The target, a putative bacterial toxin-antitoxin system toxin component of the PIN family: MRVLLDTNVLVAAFIARGNSNEVFDHCLTSHRLITSIWILDELEEKLLKKFHFSKADVKAVVSLVSNNAEMSEPSGLDGKVCRDADDDNILAAALAGKADCIVTGDKDLLVLKDYRGIKILSPTDFWEFEGRER

The starting design, an 80-residue minibinder: MISKLKKELAEAIEEFREVKKGSPAPEIFVDMLENHPESAIKTLKEVIKEAEEGKNPEYEEDYDSFKKLYELLKQIKALQ

This is the structural model for those sequences.
């Protein structure tokens, strides 16, 4: 599958043991990870400023993601979909990257459930959708 | 006293490194806990805050581990 992970899922993948870490590692070997420059820039800023990673560690994380992901080049949506414009940027990246699913903890995205054939899943629900994890 | 706390920290890090069903601990964060304690304290403070605010279920699930690591790192720092 073609899988887009939102920024907060990527952050959690490098801090916590849990479904975000598991989904990220699984996507590296069994799926095609989709991202965008906007997501990578937000990841960099959050790790550096909010979560206090060193510049070297931020570079290592961003490089690992970018080296193992296919880059999406979104052109925007045909109008506003979500309350938050940043969530529309996630949808645009997934659409342009032909993602099969978006993995997110954001309730504003999750409430959509499906956007133009793109499934919107929590990290927990990803495994049920894939049918491989218990 | 410091040697006991450092042993307790090493045990807590090893416990965190152990797989929580299907995934290893994130290597970059484990390295931070071991080699950059000042940064690790700040990172732990933020993830603990988000867990307490209910912003991330995964931080809530690892809450006890984060609290244990945070308190041990702070105690060792206070003695240095």
């Amino acid at each position: 599958m073609r899988v887009l992970l939102d920024t907060n899922v990527l952050v959690a993948a490098f801090i916590a043991r849990g479904n975000s870490n598991e989904v990220f590692d699984h996507c590296l070997t069994s799926h095609r990870l989709i991202t965008s420059i906007w997501i990578l820039d937000e990841l960099e800023e959050k790790l550096l400023k909010k979560f206090h990673f060193s510049k070297a560690d931020v570079k290592a994380v961003v490089s690992l993601v970018s080296n193992n992901a296919e880059m999406s080049e979104p052109s925007g949506l045909d109008g506003k979909v979500c309350r938050d414009a940043d969530d529309d940027n996630i949808l645009a990246a997934a659409l342009a990257g032909k993602a099969d699913c978006i993995v997110t903890g954001d309730k504003d995205l999750l409430v959509l459930k499906d956007y133009r054939g793109i499934k919107i899943l929590s990290p927990t629900d990803f495994w049920e959708f894939e049918g491989r994890e218990r | 006293m410091i040697s006991k706390l450092k042993k307790e920290l090493a045990e807590a890090i090893e416990e965190f490194r152990e797989v929580k069903k299907g995934s290893p601990a994130p290597e970059i964060f484990v390295d931070m806990l071991e080699n950059h304690p000042e940064s690790a304290i700040k990172t732990l403070k933020e993830v603990i805050k988000e867990a307490e605010e209910g912003k991330n279920p995964e931080y809530e699930e690892d809450y006890d581990s984060f609290k244990k690591l945070y308190e041990l790192l702070k105690q060792i720092k206070a003695l240095q």

The site centered on a nonpolar patch formed by the target's F14, I15, A16, F51 and F53. Beside it lay a polar stretch running from R17 to N21, with the charged K50 and D57 at the margins. The binder covered the patch with its second, third and fourth helices, while the end of its first helix met target R17. All structures here were modeled, so every effect on binding is a prediction and none was measured. Each variant carried one or more swaps in the binder and was compared with the baseline, the best design up to that point.

The first variant carried L69M, and its predicted effect was neutral. Neither leucine nor methionine at this position in the fourth helix made lasting contact with the target. The binder's S65 lost its hydrogen bond to target R17, at no evident cost. The starting design remained the baseline.

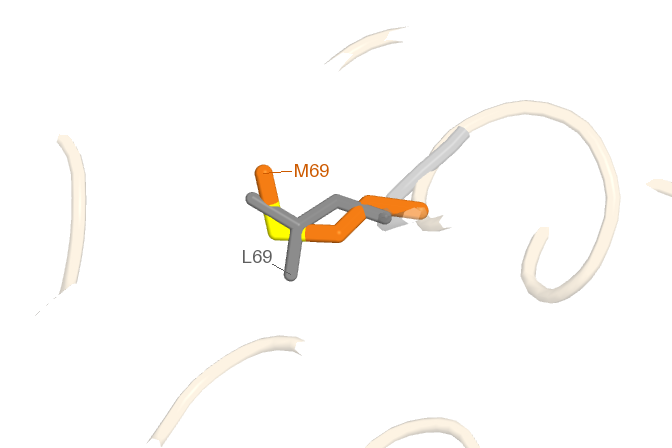
The L69M swap, with no target residue near enough to draw; close-ups show the old side chain in gray, the new one in orange and target residues in blue. Here and below, any dashes link polar atoms that lie close in one sampled model; the description keeps to bonds found in a majority of the models.

F16L, K20R and E58L together had a strongly negative predicted effect. The binder shifted on the target. Its L16 gave up the hold that phenylalanine had on target R17, and its R20 turned to the backbone of target A13 and A16. In the fourth helix, E58 had hydrogen-bonded to target N19 and S20. Leucine cannot make such side-chain bonds, and it settled against target N8, V9, A12 and P123. No single swap could be blamed.

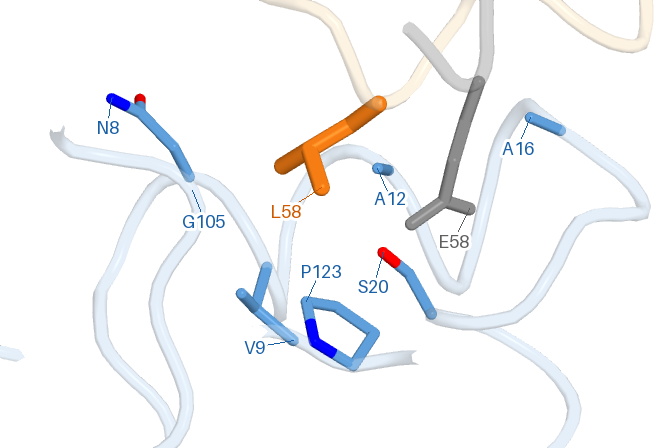
E58L among target residues including N8, V9, A12, S20 and P123.

For F66K, the predicted effect was negative. Lysine in the fourth helix still lay against target I15 and A16, and it added a hydrogen bond to the I15 backbone. That bond probably could not repay the loss of a broad aromatic face and the cost of bringing a charge onto a nonpolar patch.

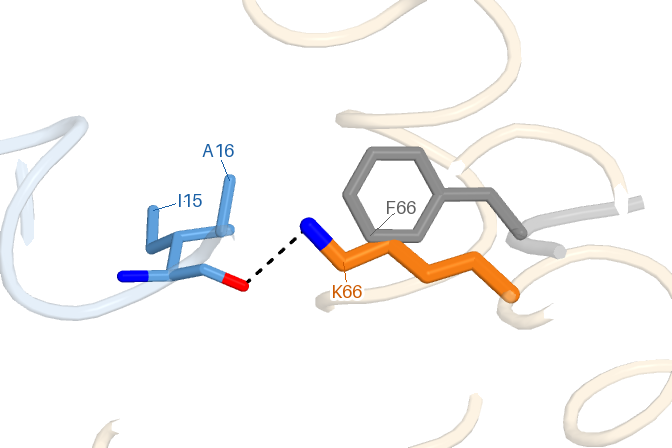
F66K beside target I15 and A16.

F29Y, in the second helix, also had a negative predicted effect. Tyrosine kept the contact with target I15 and reached target F53 as well, so the contacts did not explain the decline. Its hydroxyl may have been poorly accommodated in nonpolar surroundings.

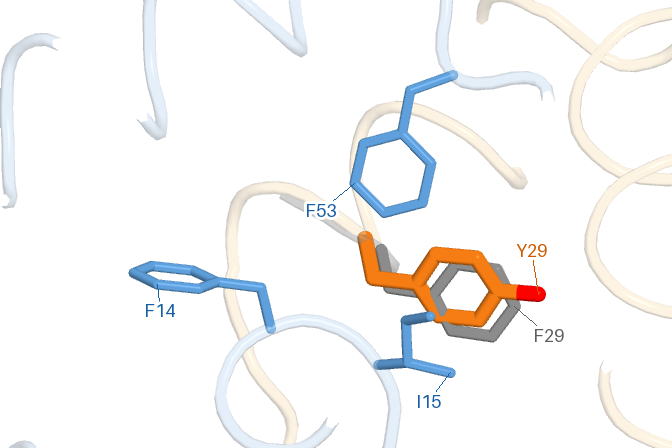
F29Y with target F14, I15 and F53.

Combining S23A, E46Q and V47D gave a strongly negative predicted effect, and the complex could not be modeled reliably. In the baseline, the binder's S23 had hydrogen-bonded to target N21, its E46 had rested on target K50 and F51, and its V47 on target I15 and F51. Burying aspartate against those last hydrophobic residues was a plausible cause, though it was not tested alone.

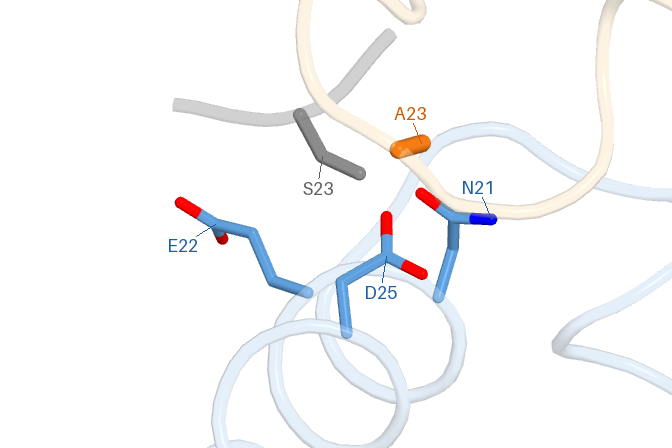
S23A, superposed on the baseline's pose, near target N21, E22 and D25.

With F16K, F29L and E50K, the predicted effect was again strongly negative. No dependable binding arrangement emerged. The swaps removed the rings that had met target R17 and I15, along with the acid that had paired with target K50. The new lysines may also have been repelled by the target's R17 and K50.

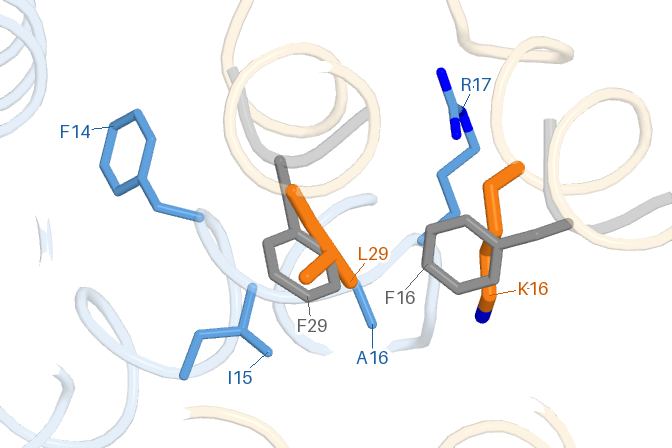
F16K and F29L with target F14, I15, A16 and R17.

E50D had a positive predicted effect. Aspartate in the third helix preserved the salt bridge to target K50 but no longer leaned on target F51. Elsewhere, an unfavorable approach between the binder's D31 and target D57 disappeared. The shorter acid may have held the ion pair with less flexibility to give up. This variant became the baseline.

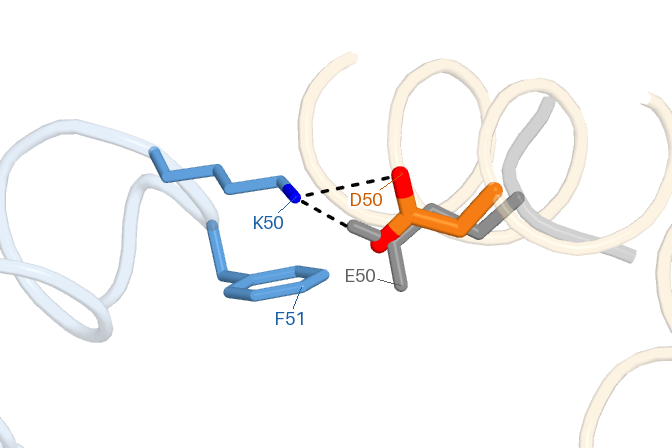
E50D beside target K50 and F51.

When F16Y was paired with K20M, the predicted effect was negative. Tyrosine stayed against target R17 and bonded to the backbone of target I15, while methionine spread over target A16, R17 and N21. However, the binder's E15 and E18 lost their backbone hydrogen bonds to that arginine. The pair also removed a positive charge from the loop, and the contacts did not reveal which change mattered.

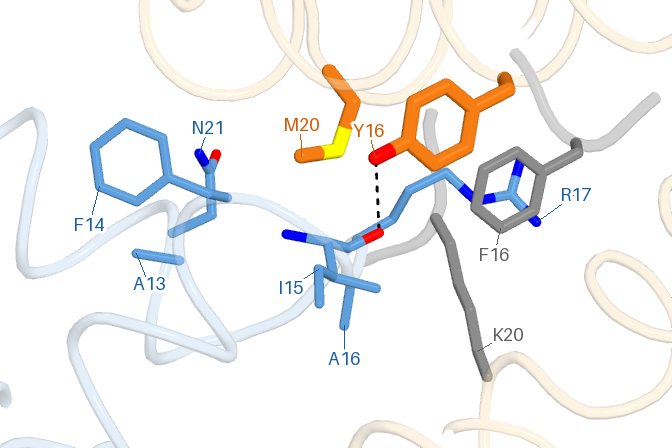
F16Y and K20M near target I15, A16, R17 and N21.

The next variant joined V19S to P26I, with a positive predicted effect. In the loop after the first helix, valine had made no stable contact, whereas serine hydrogen-bonded to target R17. In the second helix, proline had sat on target F14, I15 and A16, whereas isoleucine lay against target N21.

The surrounding binder residues rearranged. E15, F16 and E18 lost their backbone bonds to target R17, but K20 formed a salt bridge with target E22, S23 bonded to target D25, and P24 reached target L28. The gain may have come from this new seating along the target's helix. Both swaps entered the baseline, their separate contributions unknown.

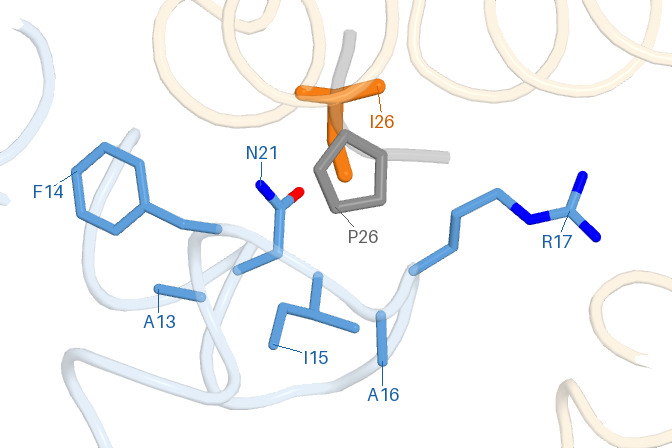
P26I with target residues A13 through R17 and N21.

The predicted effect of F29H with D62V was strongly negative. Histidine remained on target I15 and bonded to its backbone, but offered a smaller, more polar ring. In the fourth helix, D62 had held target R17 through a salt bridge and a hydrogen bond to its backbone. Valine merely rested on target A16, and the binder's S65 also released the arginine. Either swap could have been costly.

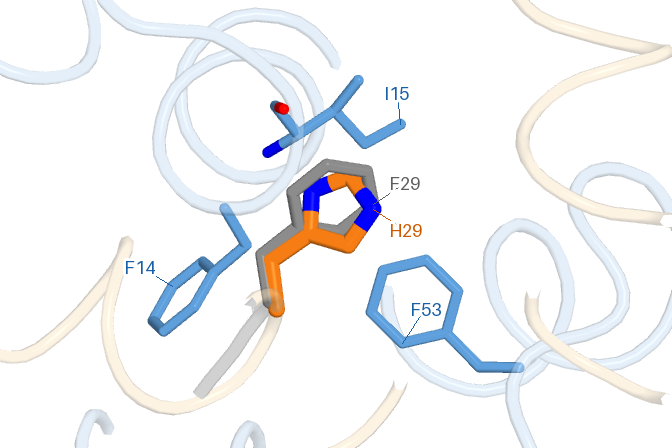
F29H near target F14, I15 and F53.

P24Y, F29R and M32K, all in the second helix, produced a strongly negative predicted effect. Each new side chain kept its predecessor's partners on the target: Y24 met L28 and L64, R29 met I15, and K32 met F53 and D57, even adding a salt bridge to the latter. Placing charges against hydrophobic side chains may have cost more than that bridge returned.

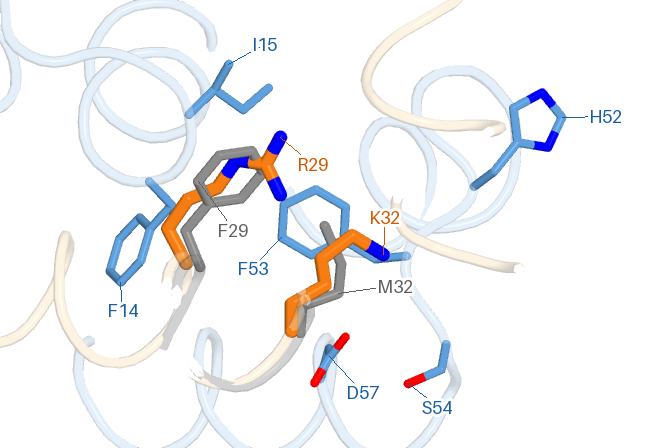
M32K and F29R with target residues including I15, F53 and D57.

Y59F left the prediction essentially unchanged. Phenylalanine in the fourth helix lost touch with target A12 but still covered target I15, A16 and F51, suggesting that the hydroxyl was dispensable. The baseline kept tyrosine.

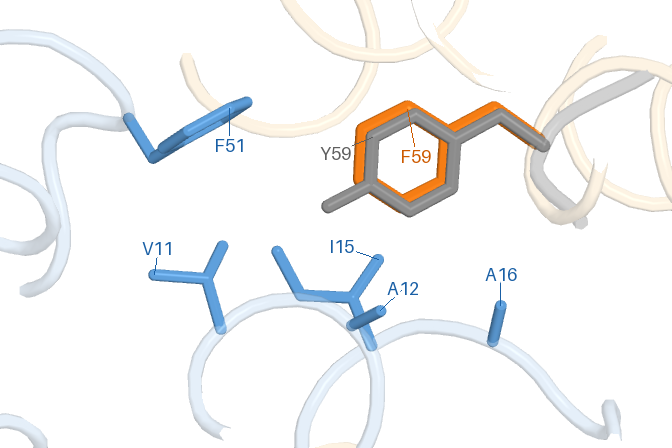
Y59F among target V11, A12, I15, A16 and F51.

For K20R, P57K and F66Y together, the predicted effect was positive. Arginine in the loop stayed against target R17, traded lysine's salt bridge with target E22 for one with target D25, and hydrogen-bonded to target N21. Its guanidinium group can serve several polar partners at once. Binder position 57 made no lasting contact before or after.

Tyrosine at binder position 66 bonded to the backbone of target I15, as lysine had, but did so while keeping an aromatic ring against that residue. The binder's F16 also regained its backbone bond to target R17. The credit could not be divided, and all three swaps passed into the baseline.

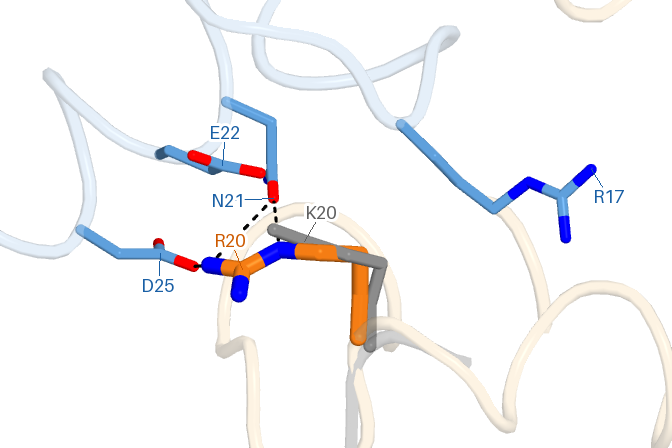
K20R with target R17, N21, E22 and D25.

A variant bearing F16T, E46M and D50W had a negative predicted effect. Threonine only grazed target R17, where phenylalanine had made firm contact. In the third helix, methionine and tryptophan both lay on target F51, but the salt bridges from the binder's E46 and D50 to target K50 were gone. Added hydrophobic bulk apparently did not make up for these losses.

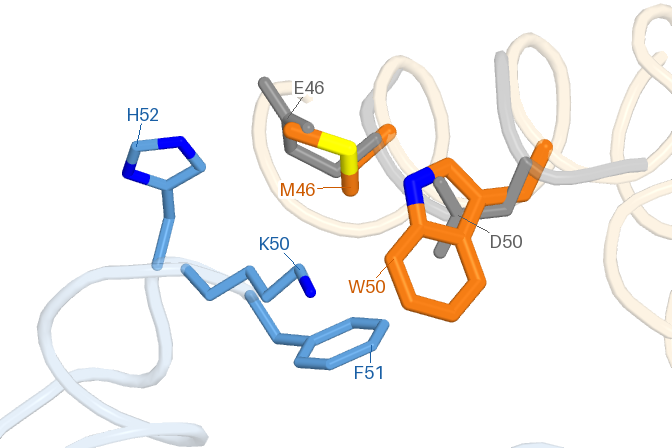
E46M and D50W beside target K50, F51 and H52.

F29V alone had a strongly negative predicted effect. Valine touched target F14 in place of I15, and the binder's Y66 lost its packing against I15 too. Since valine is also nonpolar, the result suggested that this position needed phenylalanine's size and shape as well as its hydrophobicity.

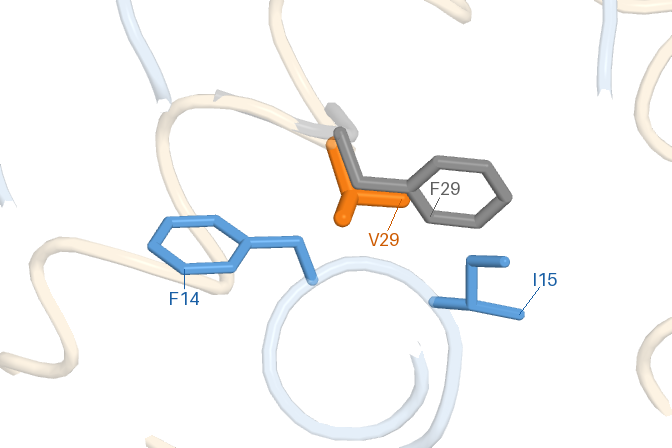
F29V with target F14 and I15.

With V47I, the predicted effect was negligible. Isoleucine met the same target residues, I15 and F51, so there seemed to be room for an extra methylene but no reward for it. Valine stayed in the baseline.

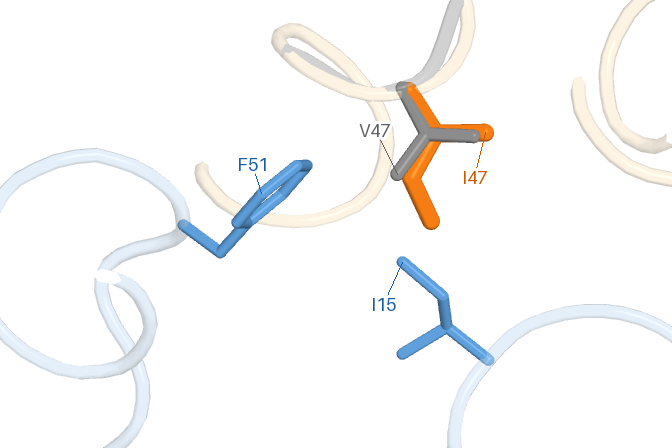
V47I beside target I15 and F51.

Y66R had a strongly negative predicted effect. Arginine retained the hydrogen bond to the backbone of target I15 but no longer packed against that residue. Lysine, tyrosine and arginine had all made this bond, and both charged residues had fared poorly alone, which pointed to the value of an uncharged aromatic ring.

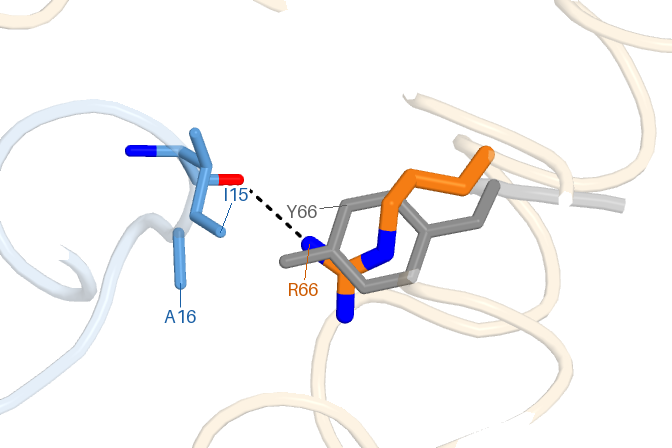
Y66R near target I15 and A16.

Swapping in N56F and E58F gave a strongly negative predicted effect. In the loop before the fourth helix, F56 lay on target A12 and A16, where asparagine had only brushed A12. F58, however, abandoned glutamate's hydrogen bonds to target S20 and scarcely reached target A16. The binder's Y59 also left target I15. The new nonpolar contact seemed a poor exchange for the polar anchor.

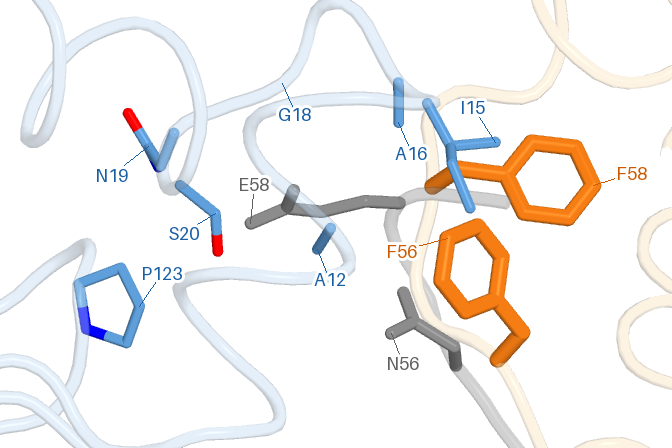
E58F and N56F with target residues including A12, A16, G18 and S20.

For S23A, A25Y and E58I, the predicted effect was strongly negative. Tyrosine in the second helix extended alanine's contact with target F14 and F24 to target L28 and L64, and bonded to target D25. Yet the binder's A23 could not keep serine's hydrogen bonds to target N21 and D25, its R20 lost the salt bridge to D25, and its I58 left target S20 for A12. Broader packing apparently did not offset the broken polar network.

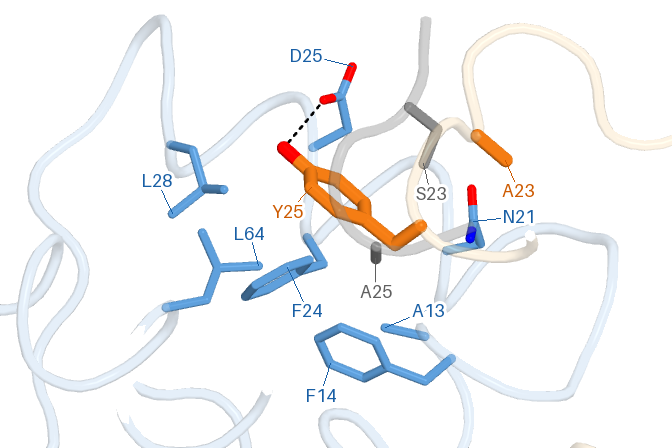
A25Y and S23A among target residues including F14, N21, F24, D25 and L28.

The best design overall carried V19S, K20R, P26I, E50D, P57K and F66Y. Its predicted binding was far better than that of the start, and its interface was modeled with confidence.

The final sequence: MISKLKKELAEAIEEFRESRKGSPAIEIFVDMLENHPESAIKTLKEVIKDAEEGKNKEYEEDYDSYKKLYELLKQIKALQ

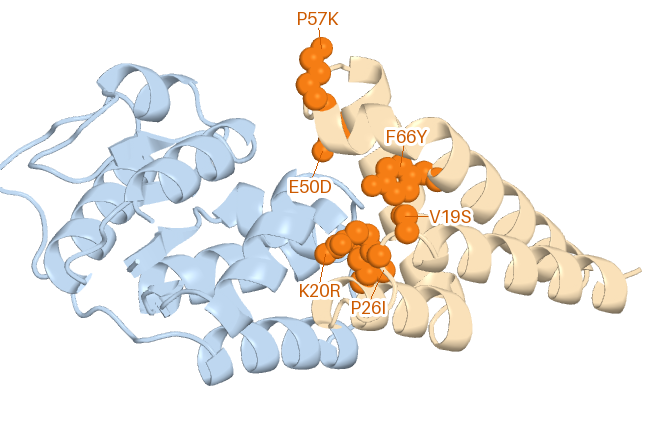
The whole final complex, with the target in pale blue, the binder in pale orange and the side chains that differ from the start as orange spheres.

At the center of this site, the predictions favored uncharged, well-fitted side chains around target I15 and F51. On the binder, that meant phenylalanine at 29, tyrosine or phenylalanine at 59, an aromatic ring at 66, and valine or isoleucine at 47. Position 29 appeared especially exacting, since neither tyrosine nor valine could stand in. The binder's P24, A25 and I28 extended the nonpolar contact across target F14, F24, L28 and L64.

Around the rim, the predictions favored matched polar partners. The binder's acids at 46 and 50 paired with target K50, with aspartate preferred at 50. Its F16 and D62 held target R17, its E58 bonded to target S20, and its R20 and S23 engaged target N21 and D25. Apart from the preference at 50, support for these rim choices came from combined swaps and was less certain.

The predictions argued against placing charges on the central patch, shrinking its aromatic partners, or replacing polar anchors with hydrophobic bulk, as happened in every variant that altered E58. An added hydrogen bond or a wider contact was not, by itself, a reliable sign of better predicted binding.